The target was a PEGA domain-containing protein from a marine sediment metagenome.

Target sequence, possibly a single domain: MPVTTTKIVPFLEKAELSVNTTPVKGDVAIDGKRWGKAPLLGQFAAGSYEISFGAVEGYDSPGPERVTLRAGVLIGVTAEYKGAEERRLRVRYA

Starting nanobody, numbered sequentially along the chain: QVQLQESGGGLVQPGGSLRLSCTASESDDDILAMGWYRQISGKERELVARINLVMGTTDYSDSVKGRFTITRDNTKNTVYLQMNSLKRGDTAVYYCNAYRWDGTGLEEIWGQGTQVTVSS

A model of the two together, with the target as the first chain:
Amino acid sequence: MPVTTTKIVPFLEKAELSVNTTPVKGDVAIDGKRWGKAPLLGQFAAGSYEISFGAVEGYDSPGPERVTLRAGVLIGVTAEYKGAEERRLRVRYA
Amino acid sequence: QVQLQESGGGLVQPGGSLRLSCTASESDDDILAMGWYRQISGKERELVARINLVMGTTDYSDSVKGRFTITRDNTKNTVYLQMNSLKRGDTAVYYCNAYRWDGTGLEEIWGQGTQVTVSS
């Protein structure tokens, strides 16, 4: 489940997005276009974007997340990959 | 825990120059951006200059464009603010600021500040 952090950057004309992943570092795509391997910080035009995450062996990737970016605002997103043992544990407690 | 140490403040005449330094206590890999804010007496802190350490891009407030330059030293976890053509209105406490990932979220870190006084 992603965690979003919002910070105000008073004179920045563009929006900013920072994306990280835990406990492993995954590839990040924005609207289907590969951005790079986390952690990342970049500037974007204000607007709505879909963040998606590449596969990492031994882990379930987090689902995509849609964010709305606004000029003068930094949004930080942390996404969690879940290991195979964590998935098995969740199934047993249903 | 990352700490920021500023230096380089002081007294200078109008038209003069100063260079501020800010050094982070730990590796740049966790720090995504560094910059400088200032607090003019009686006002709120305002952003002066910022460098994105991932992309290498810089941003400046309109009041300092063309006079101030932010740069980094990749080998020392250090950013510098070169302040040229200083004006009395630049008198303020200058604070170093950084954004870093602390493993769970995006954290903002502040230095203690260094005084810059522009006076004849």

All structures were predicted, and every verdict on binding was computed from their interfaces rather than measured.

In the first step, serine in place of binder Arg50 was predicted to bind far worse than the starting design. This CDR2 arginine had formed a salt bridge with Glu16, on a target strand, and without it no reliable complex was modelled. Serine is short and uncharged, so loss of the charge pair was a likely cause. The starting design remained the parent.

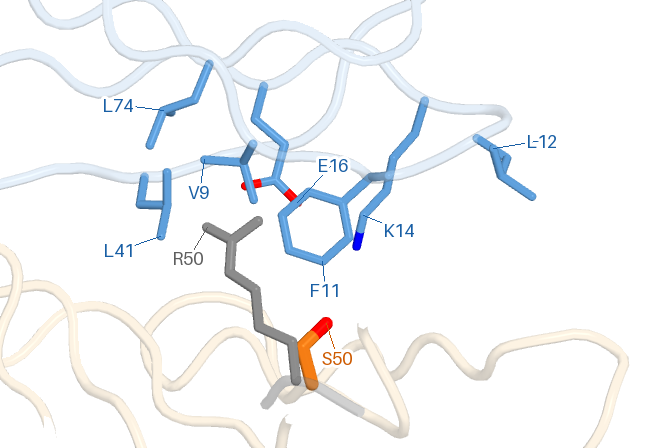
Serine in place of binder Arg50 near target Glu16, Phe11 and Leu12, with the old side chain gray, the new one orange and target residues blue. Throughout, dashed lines are the polar contacts of just the one model drawn; only those that persist from model to model count as bonds in the text.

Leucine in place of Tyr99, in CDR3, was strongly favored by the calculation. Tyrosine had rested against target Leu74, whereas leucine reached both Leu74 and Leu41. Elsewhere, binder Val54 gained contact with target Leu40, and binder Leu106 with target Ser18. A compact aliphatic side chain apparently fitted these target leucines better than a phenol ring did. This variant became the parent.

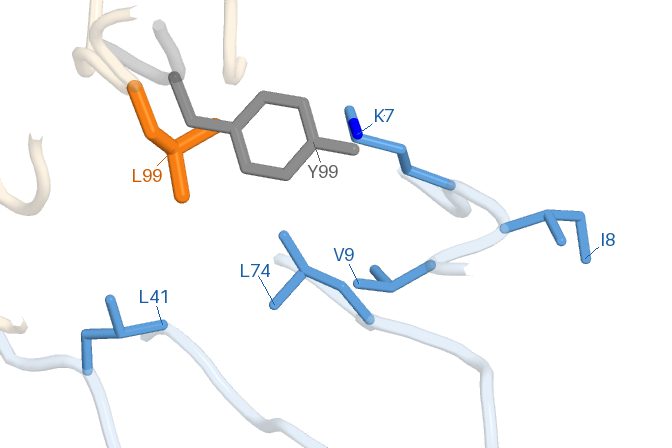
Leucine in place of binder Tyr99, with target Leu41 and Leu74.

The next step put proline in place of Arg50, leucine in place of Asn52, threonine in place of Leu99 and isoleucine in place of Leu106. Predicted affinity was much lower, and the binder could not be placed with confidence. In the parent, Arg50 paired with target Glu16, Asn52 hydrogen-bonded to the backbone of target Leu41, and both leucines touched target Leu74. With polar and nonpolar contacts disturbed together, no single change could be blamed, and none was kept.

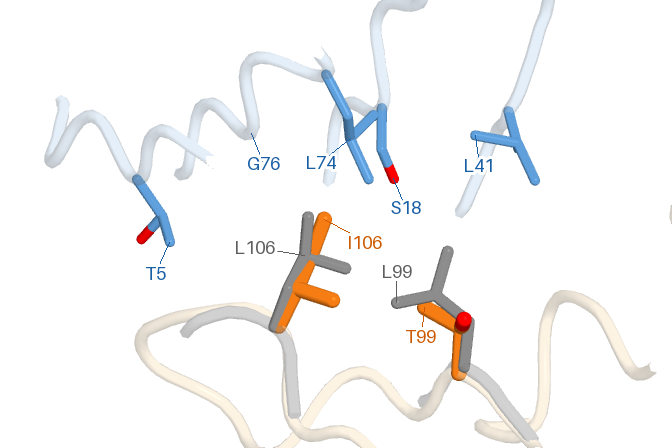
Isoleucine in place of binder Leu106 and threonine in place of Leu99, laid onto the parent's pose near target Ser18, Leu41 and Leu74.

Valine in place of Asp102, with asparagine in place of Glu108, was predicted to boost binding, and both CDR3 changes were carried forward. Position 102 had no persistent contact with the target before or after, and Asn108 gave up the salt bridge that glutamate had made with target Lys7. Packing against target Thr78 passed from binder Trp101 to Thr104. These contacts did not readily explain the gain, although the Lys7 bridge appeared dispensable.

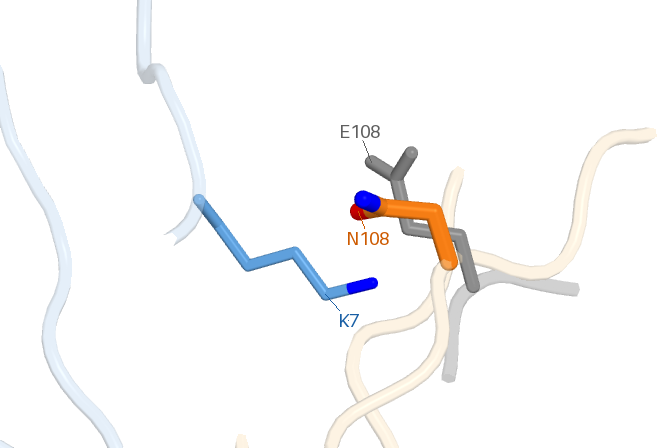
Asparagine in place of binder Glu108, with target Lys7.

Tyrosine in place of Val54, leucine in place of both Trp101 and Gly105, and phenylalanine in place of Leu106 were together heavily disfavored by the calculation. No dependable pose emerged, and the parent stood. Trp101 had hydrogen-bonded to target Ser18 and lain across target Ser18, Val19, Asn20, Gly76 and Val77. Leucine can supply neither that bond nor so broad a face. The other changes added bulk where the binder met target Leu40, Thr5 and Leu74, so crowding may also have contributed.

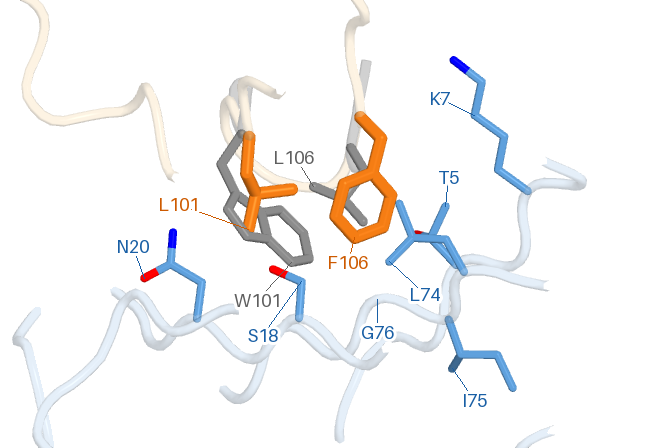
Phenylalanine in place of binder Leu106 and leucine in place of Trp101, near target Ser18, Asn20, Leu74 and Gly76.

Proline in place of Val54, with alanine in place of Val102, was predicted to diminish binding. In CDR2, valine had packed against target Leu40, while proline only grazed target Pro39. Position 102 stayed clear of the target. The lost hydrophobic contact, or proline's constraint on the loop, offered a plausible explanation, though neither change was tested alone. Both were dropped.

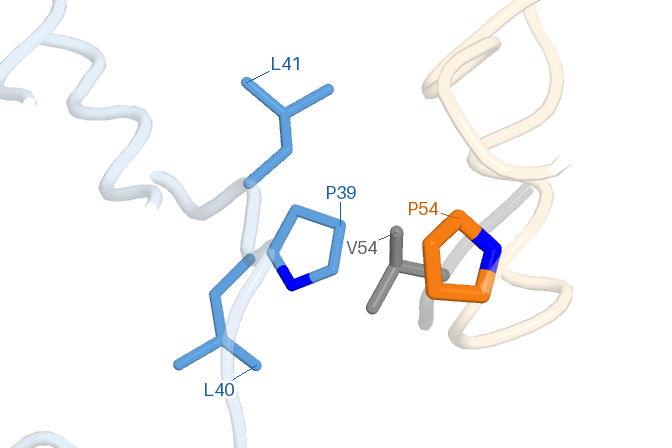
Proline in place of binder Val54, with target Pro39, Leu40 and Leu41.

A step combining glutamate in place of Asp30, isoleucine in place of Leu32, methionine in place of Leu99 and aspartate in place of Glu107 was predicted to be neutral. In CDR1, the longer Glu30 turned glancing contacts into a hydrogen bond with target Asn20 and a salt bridge with target Lys25, while Ile32 preserved packing on target Pro39 and Leu41. Met99 held target Leu74 but lost Leu41, and position 107 remained out of contact. Gains and losses may have cancelled, and the parent was retained.

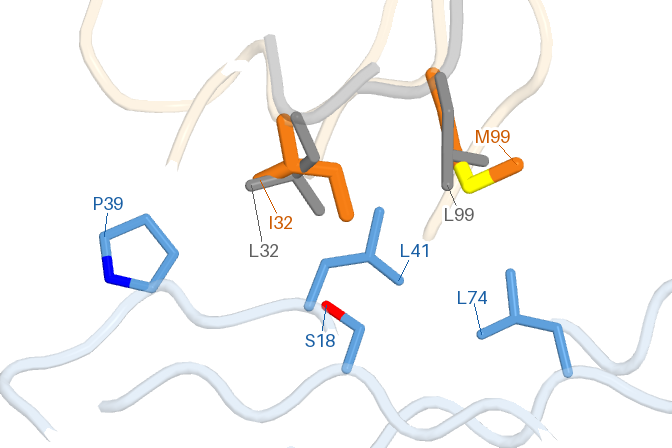
Isoleucine in place of binder Leu32 and methionine in place of Leu99, with target Pro39, Leu41 and Leu74.

With lysine in place of Asp29, aspartate in place of Asn52, methionine in place of Thr104 and arginine in place of Asn108, predicted affinity fell sharply. The pose became uncertain, and the set was discarded. Asp29 had only skimmed target Pro39, and Asn108 had no lasting contact. Asn52, however, had bonded to the backbone of target Leu41, and Thr104 had packed on target Thr78 and bonded to it through its own backbone. A negative charge beside that target leucine may have been costly, but the changes could not be separated.

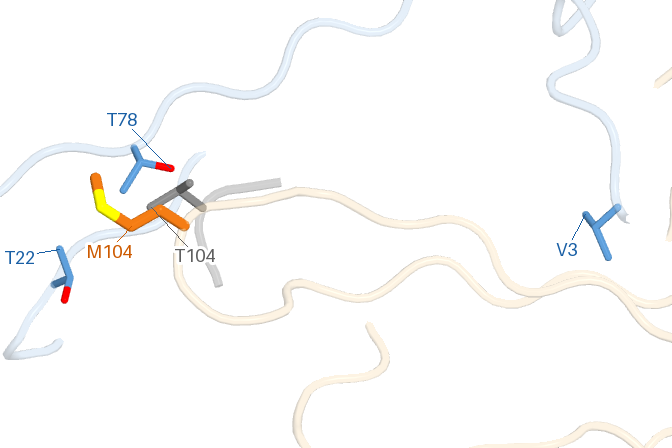
Methionine in place of binder Thr104, near target Val3, Thr22 and Thr78.

Asparagine in place of Asp30, methionine in place of Ile31, isoleucine in place of Val54 and phenylalanine in place of Met55 gave a design predicted to bind better, which became the parent. Asn30 formed a hydrogen bond with target Lys25, and position 31 stayed off the interface. Ile54 touched target Leu40 more lightly than valine had, but Phe55 packed against target Trp35 and Leu40, where methionine had merely brushed Leu41. Binder Thr104 also gained a backbone hydrogen bond to target Thr4. The aromatic packing and new bonds were plausible contributors, although the credit belonged to the set.

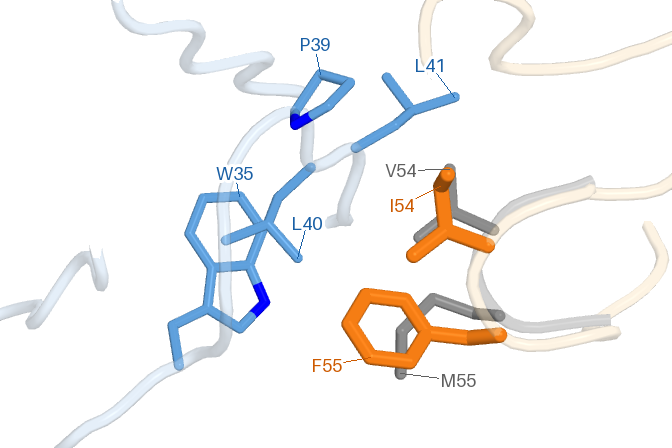
Isoleucine in place of binder Val54 and phenylalanine in place of Met55, with target Trp35, Pro39, Leu40 and Leu41.

Phenylalanine in place of Ile54, with arginine in place of Phe55, was predicted to be deleterious. Phe54 kept only a faint contact with target Pro39. Arg55 hydrogen-bonded to the backbone of target Trp35 but no longer packed on that residue or on Leu40. An exposed polar bond was probably poor compensation for covering these nonpolar side chains. The parent was unchanged.

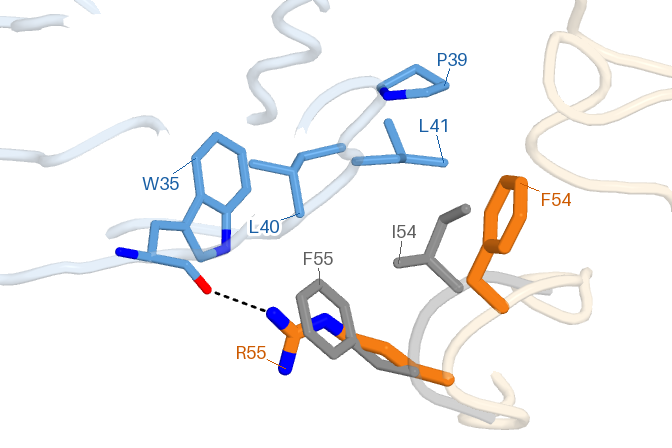
Arginine in place of binder Phe55 and phenylalanine in place of Ile54, with target Trp35, Pro39 and Leu40.

The calculation strongly disfavored histidine in place of Arg50 combined with tyrosine in place of Trp101. It found no convincing pose, and neither change was adopted. Histidine is shorter than arginine and mostly uncharged, making it a weak partner for target Glu16. Tyrosine has a smaller ring than the indole that spanned target Ser18, Asn20, Gly76 and Val77, and places its hydrogen-bond donor differently. Either change could have been responsible.

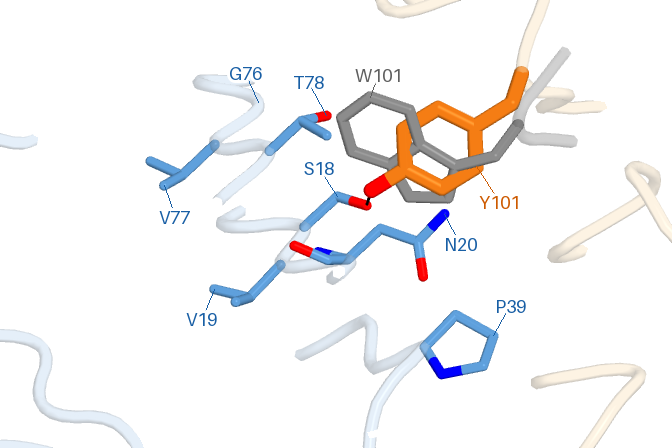
Tyrosine in place of binder Trp101, near target Ser18, Asn20, Gly76 and Val77.

Leucine in place of Asn30, phenylalanine in place of Ile54, tyrosine in place of Phe55 and histidine in place of Thr104 lowered predicted affinity. Leu30 could not hydrogen-bond to target Lys25, Phe54 lost steady contact, and Tyr55 touched target Trp35 and Leu40 only lightly. His104 preserved the packing and backbone bond at target Thr78 but lost the bond to target Thr4. Several small losses seemed to accumulate, and the parent was kept.

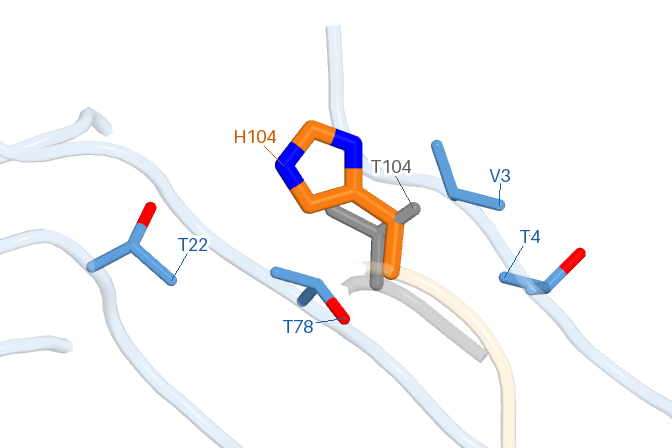
Histidine in place of binder Thr104, with target Thr4 and Thr78.

Arginine in place of Gly105, with proline in place of Asn108, left predicted binding essentially unchanged. Arg105 lost glycine's marginal contact with target Thr4. Pro108 settled against target Ile8, which asparagine had only brushed, and binder Leu99 reached Ile8 too, while binder Leu106 lost target Ser18. Packing appeared to be redistributed without net benefit, and the pair was not carried forward.

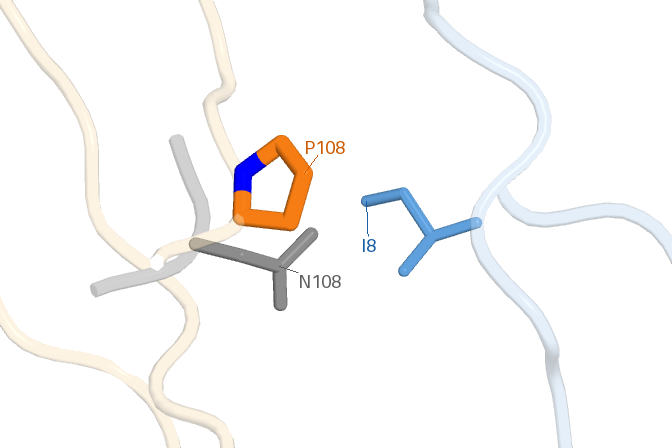
Proline in place of binder Asn108, with target Ile8.

A variant with glycine in place of Ile54, isoleucine in place of Asp59, serine in place of Gly103 and tyrosine in place of Leu106 was predicted to bind much worse. It had no trustworthy pose and was set aside. Ile54 and Gly103 had made only slight contacts. Asp59, in contrast, had packed on target Leu12 and hydrogen-bonded to target Gln43, a bond unavailable to isoleucine. Leu106 had fitted among target Thr6, Ser18 and Leu74, where tyrosine may have been too large. The individual effects were unresolved.

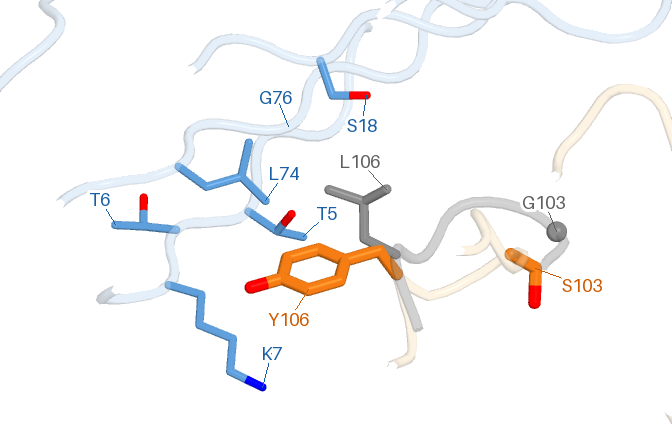
Tyrosine in place of binder Leu106 and serine in place of Gly103, near target Thr6, Ser18, Leu74 and Gly76.

Glycine in place of Arg50, with serine in place of Thr104, was predicted to diminish binding and was not retained. The salt bridge to target Glu16 disappeared. Ser104 maintained both interactions with target Thr78 but not the backbone bond to Thr4, and binder Asn108 gained packing on target Ile8. A complex was still modelled, suggesting that the Glu16 bridge was valuable without being indispensable to the pose.

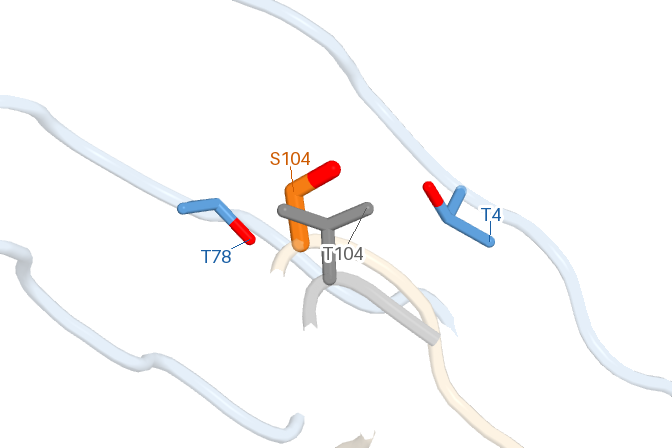
Serine in place of binder Thr104, with target Thr4 and Thr78.

Glutamate in place of Arg50, arginine in place of Asp59, valine in place of Leu99 and tyrosine in place of Asn108 were predicted to be severely deleterious. No binding mode was confidently found, and the parent stood. Glu50 would present a like charge to target Glu16, and Arg59 evidently did not rescue the design, besides replacing the partner of target Gln43. Valine may also have been too short to span target Leu41 and Leu74. Asn108 had made only fringe contact with target Ile8.

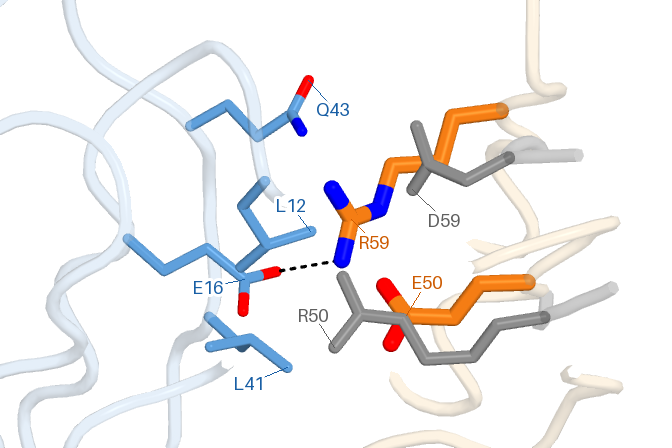
Arginine in place of binder Asp59 and glutamate in place of Arg50, near target Leu12, Glu16 and Gln43.

Phenylalanine in place of Asn52, on its own, was disfavored by the calculation and dropped. The ring packed on target Leu41 and Gln43 but forfeited the hydrogen bond to the Leu41 backbone. Binder Phe55 lost target Trp35, binder Asp59 came close to the similarly charged target Glu16, and the backbone bond of binder Thr104 moved from target Thr4 to Thr5. The small amide thus appeared to position CDR2 in a way that extra nonpolar contact could not replace.

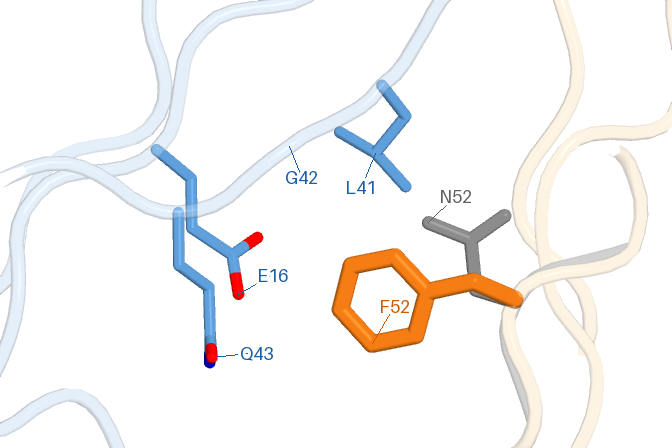
Phenylalanine in place of binder Asn52, with target Glu16, Leu41 and Gln43.

Predicted affinity was far lower with isoleucine in place of Asn52 and threonine in place of Leu106, so the parent was retained. Ile52 likewise traded the backbone bond at target Leu41 for packing. Thr106 hydrogen-bonded to target Thr6 and still touched Leu74, but lost its packing on Thr6 and Ser18. Binder Trp101 picked up target Val19. The lost CDR2 bond and reduced bulk in CDR3 probably outweighed these additions.

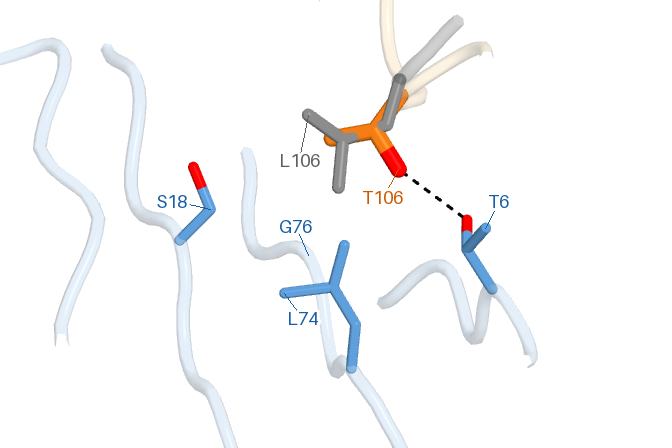
Threonine in place of binder Leu106, with target Thr6, Ser18 and Leu74.

Glutamate in place of Asp29 was predicted to be neutral and was not adopted. Aspartate had just reached target Pro39, whereas the longer glutamate packed against target Lys25 and formed a salt bridge with it. Such a pair may gain little at an exposed edge, where water competes for both charges.

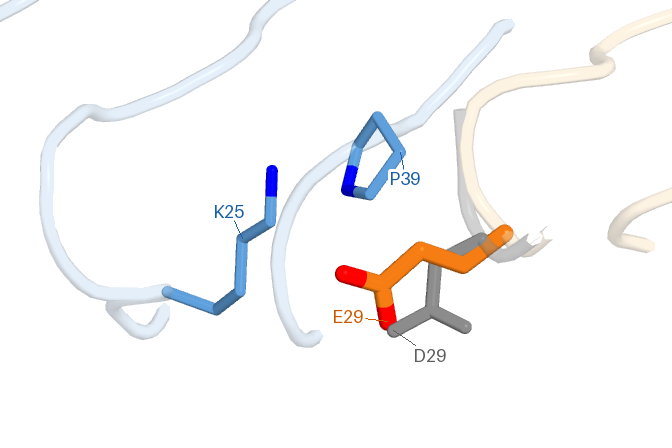
Glutamate in place of binder Asp29, with target Lys25 and Pro39.

The best design overall was therefore the one reached in the ninth step, which had a confidently modelled interface and was predicted to bind far better than the starting nanobody. It had acquired Asn30, Met31, Ile54, Phe55, Leu99, Val102 and Asn108.

Final sequence: QVQLQESGGGLVQPGGSLRLSCTASESDDNMLAMGWYRQISGKERELVARINLIFGTTDYSDSVKGRFTITRDNTKNTVYLQMNSLKRGDTAVYYCNALRWVGTGLENIWGQGTQVTVSS

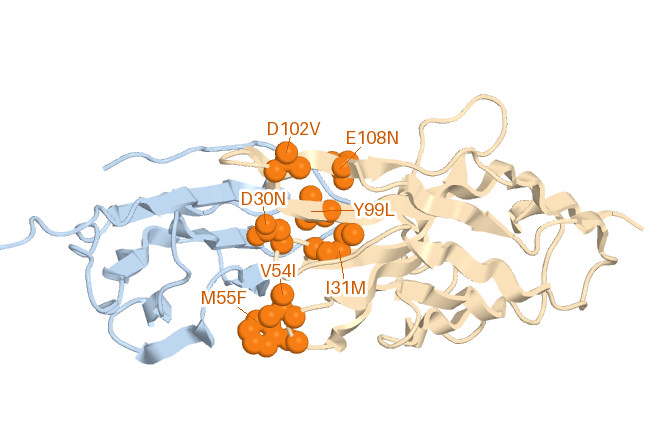
The whole final complex, with the target pale blue, the binder pale orange and side chains that differ from the start as orange spheres.

The predictions favored a binder that covered the target's nonpolar residues with well-fitted side chains. Leucine at binder position 99 joined target Leu41 and Leu74, and was the only change shown to be favorable in isolation. Around it, binder Leu32 covered target Pro39 and Leu41, Leu106 met target Thr6, Ser18 and Leu74, Phe55 lay against target Trp35 and Leu40, and framework Leu47 met target Phe11. Binder Trp101 supplied a broad ring over target Asn20, Gly76 and Val77, and a hydrogen bond to Ser18.

The favored polar anchors on the binder were Arg50 for target Glu16 and Asn52 for the backbone of target Leu41, each supported by a single change. They were accompanied by Asp59 for target Gln43, Asn30 for target Lys25, and the Thr104 backbone for target Thr4 and Thr78.

The calculations argued against removing the positive charge at binder position 50 or putting a hydrophobic residue at 52. On the weaker evidence of combined changes, they also disfavored smaller residues at 101, aromatics at 54 or 106, short branched residues at 99, and more polar residues at 55. Salt bridges to target Lys7 or Lys25 brought no evident predicted advantage.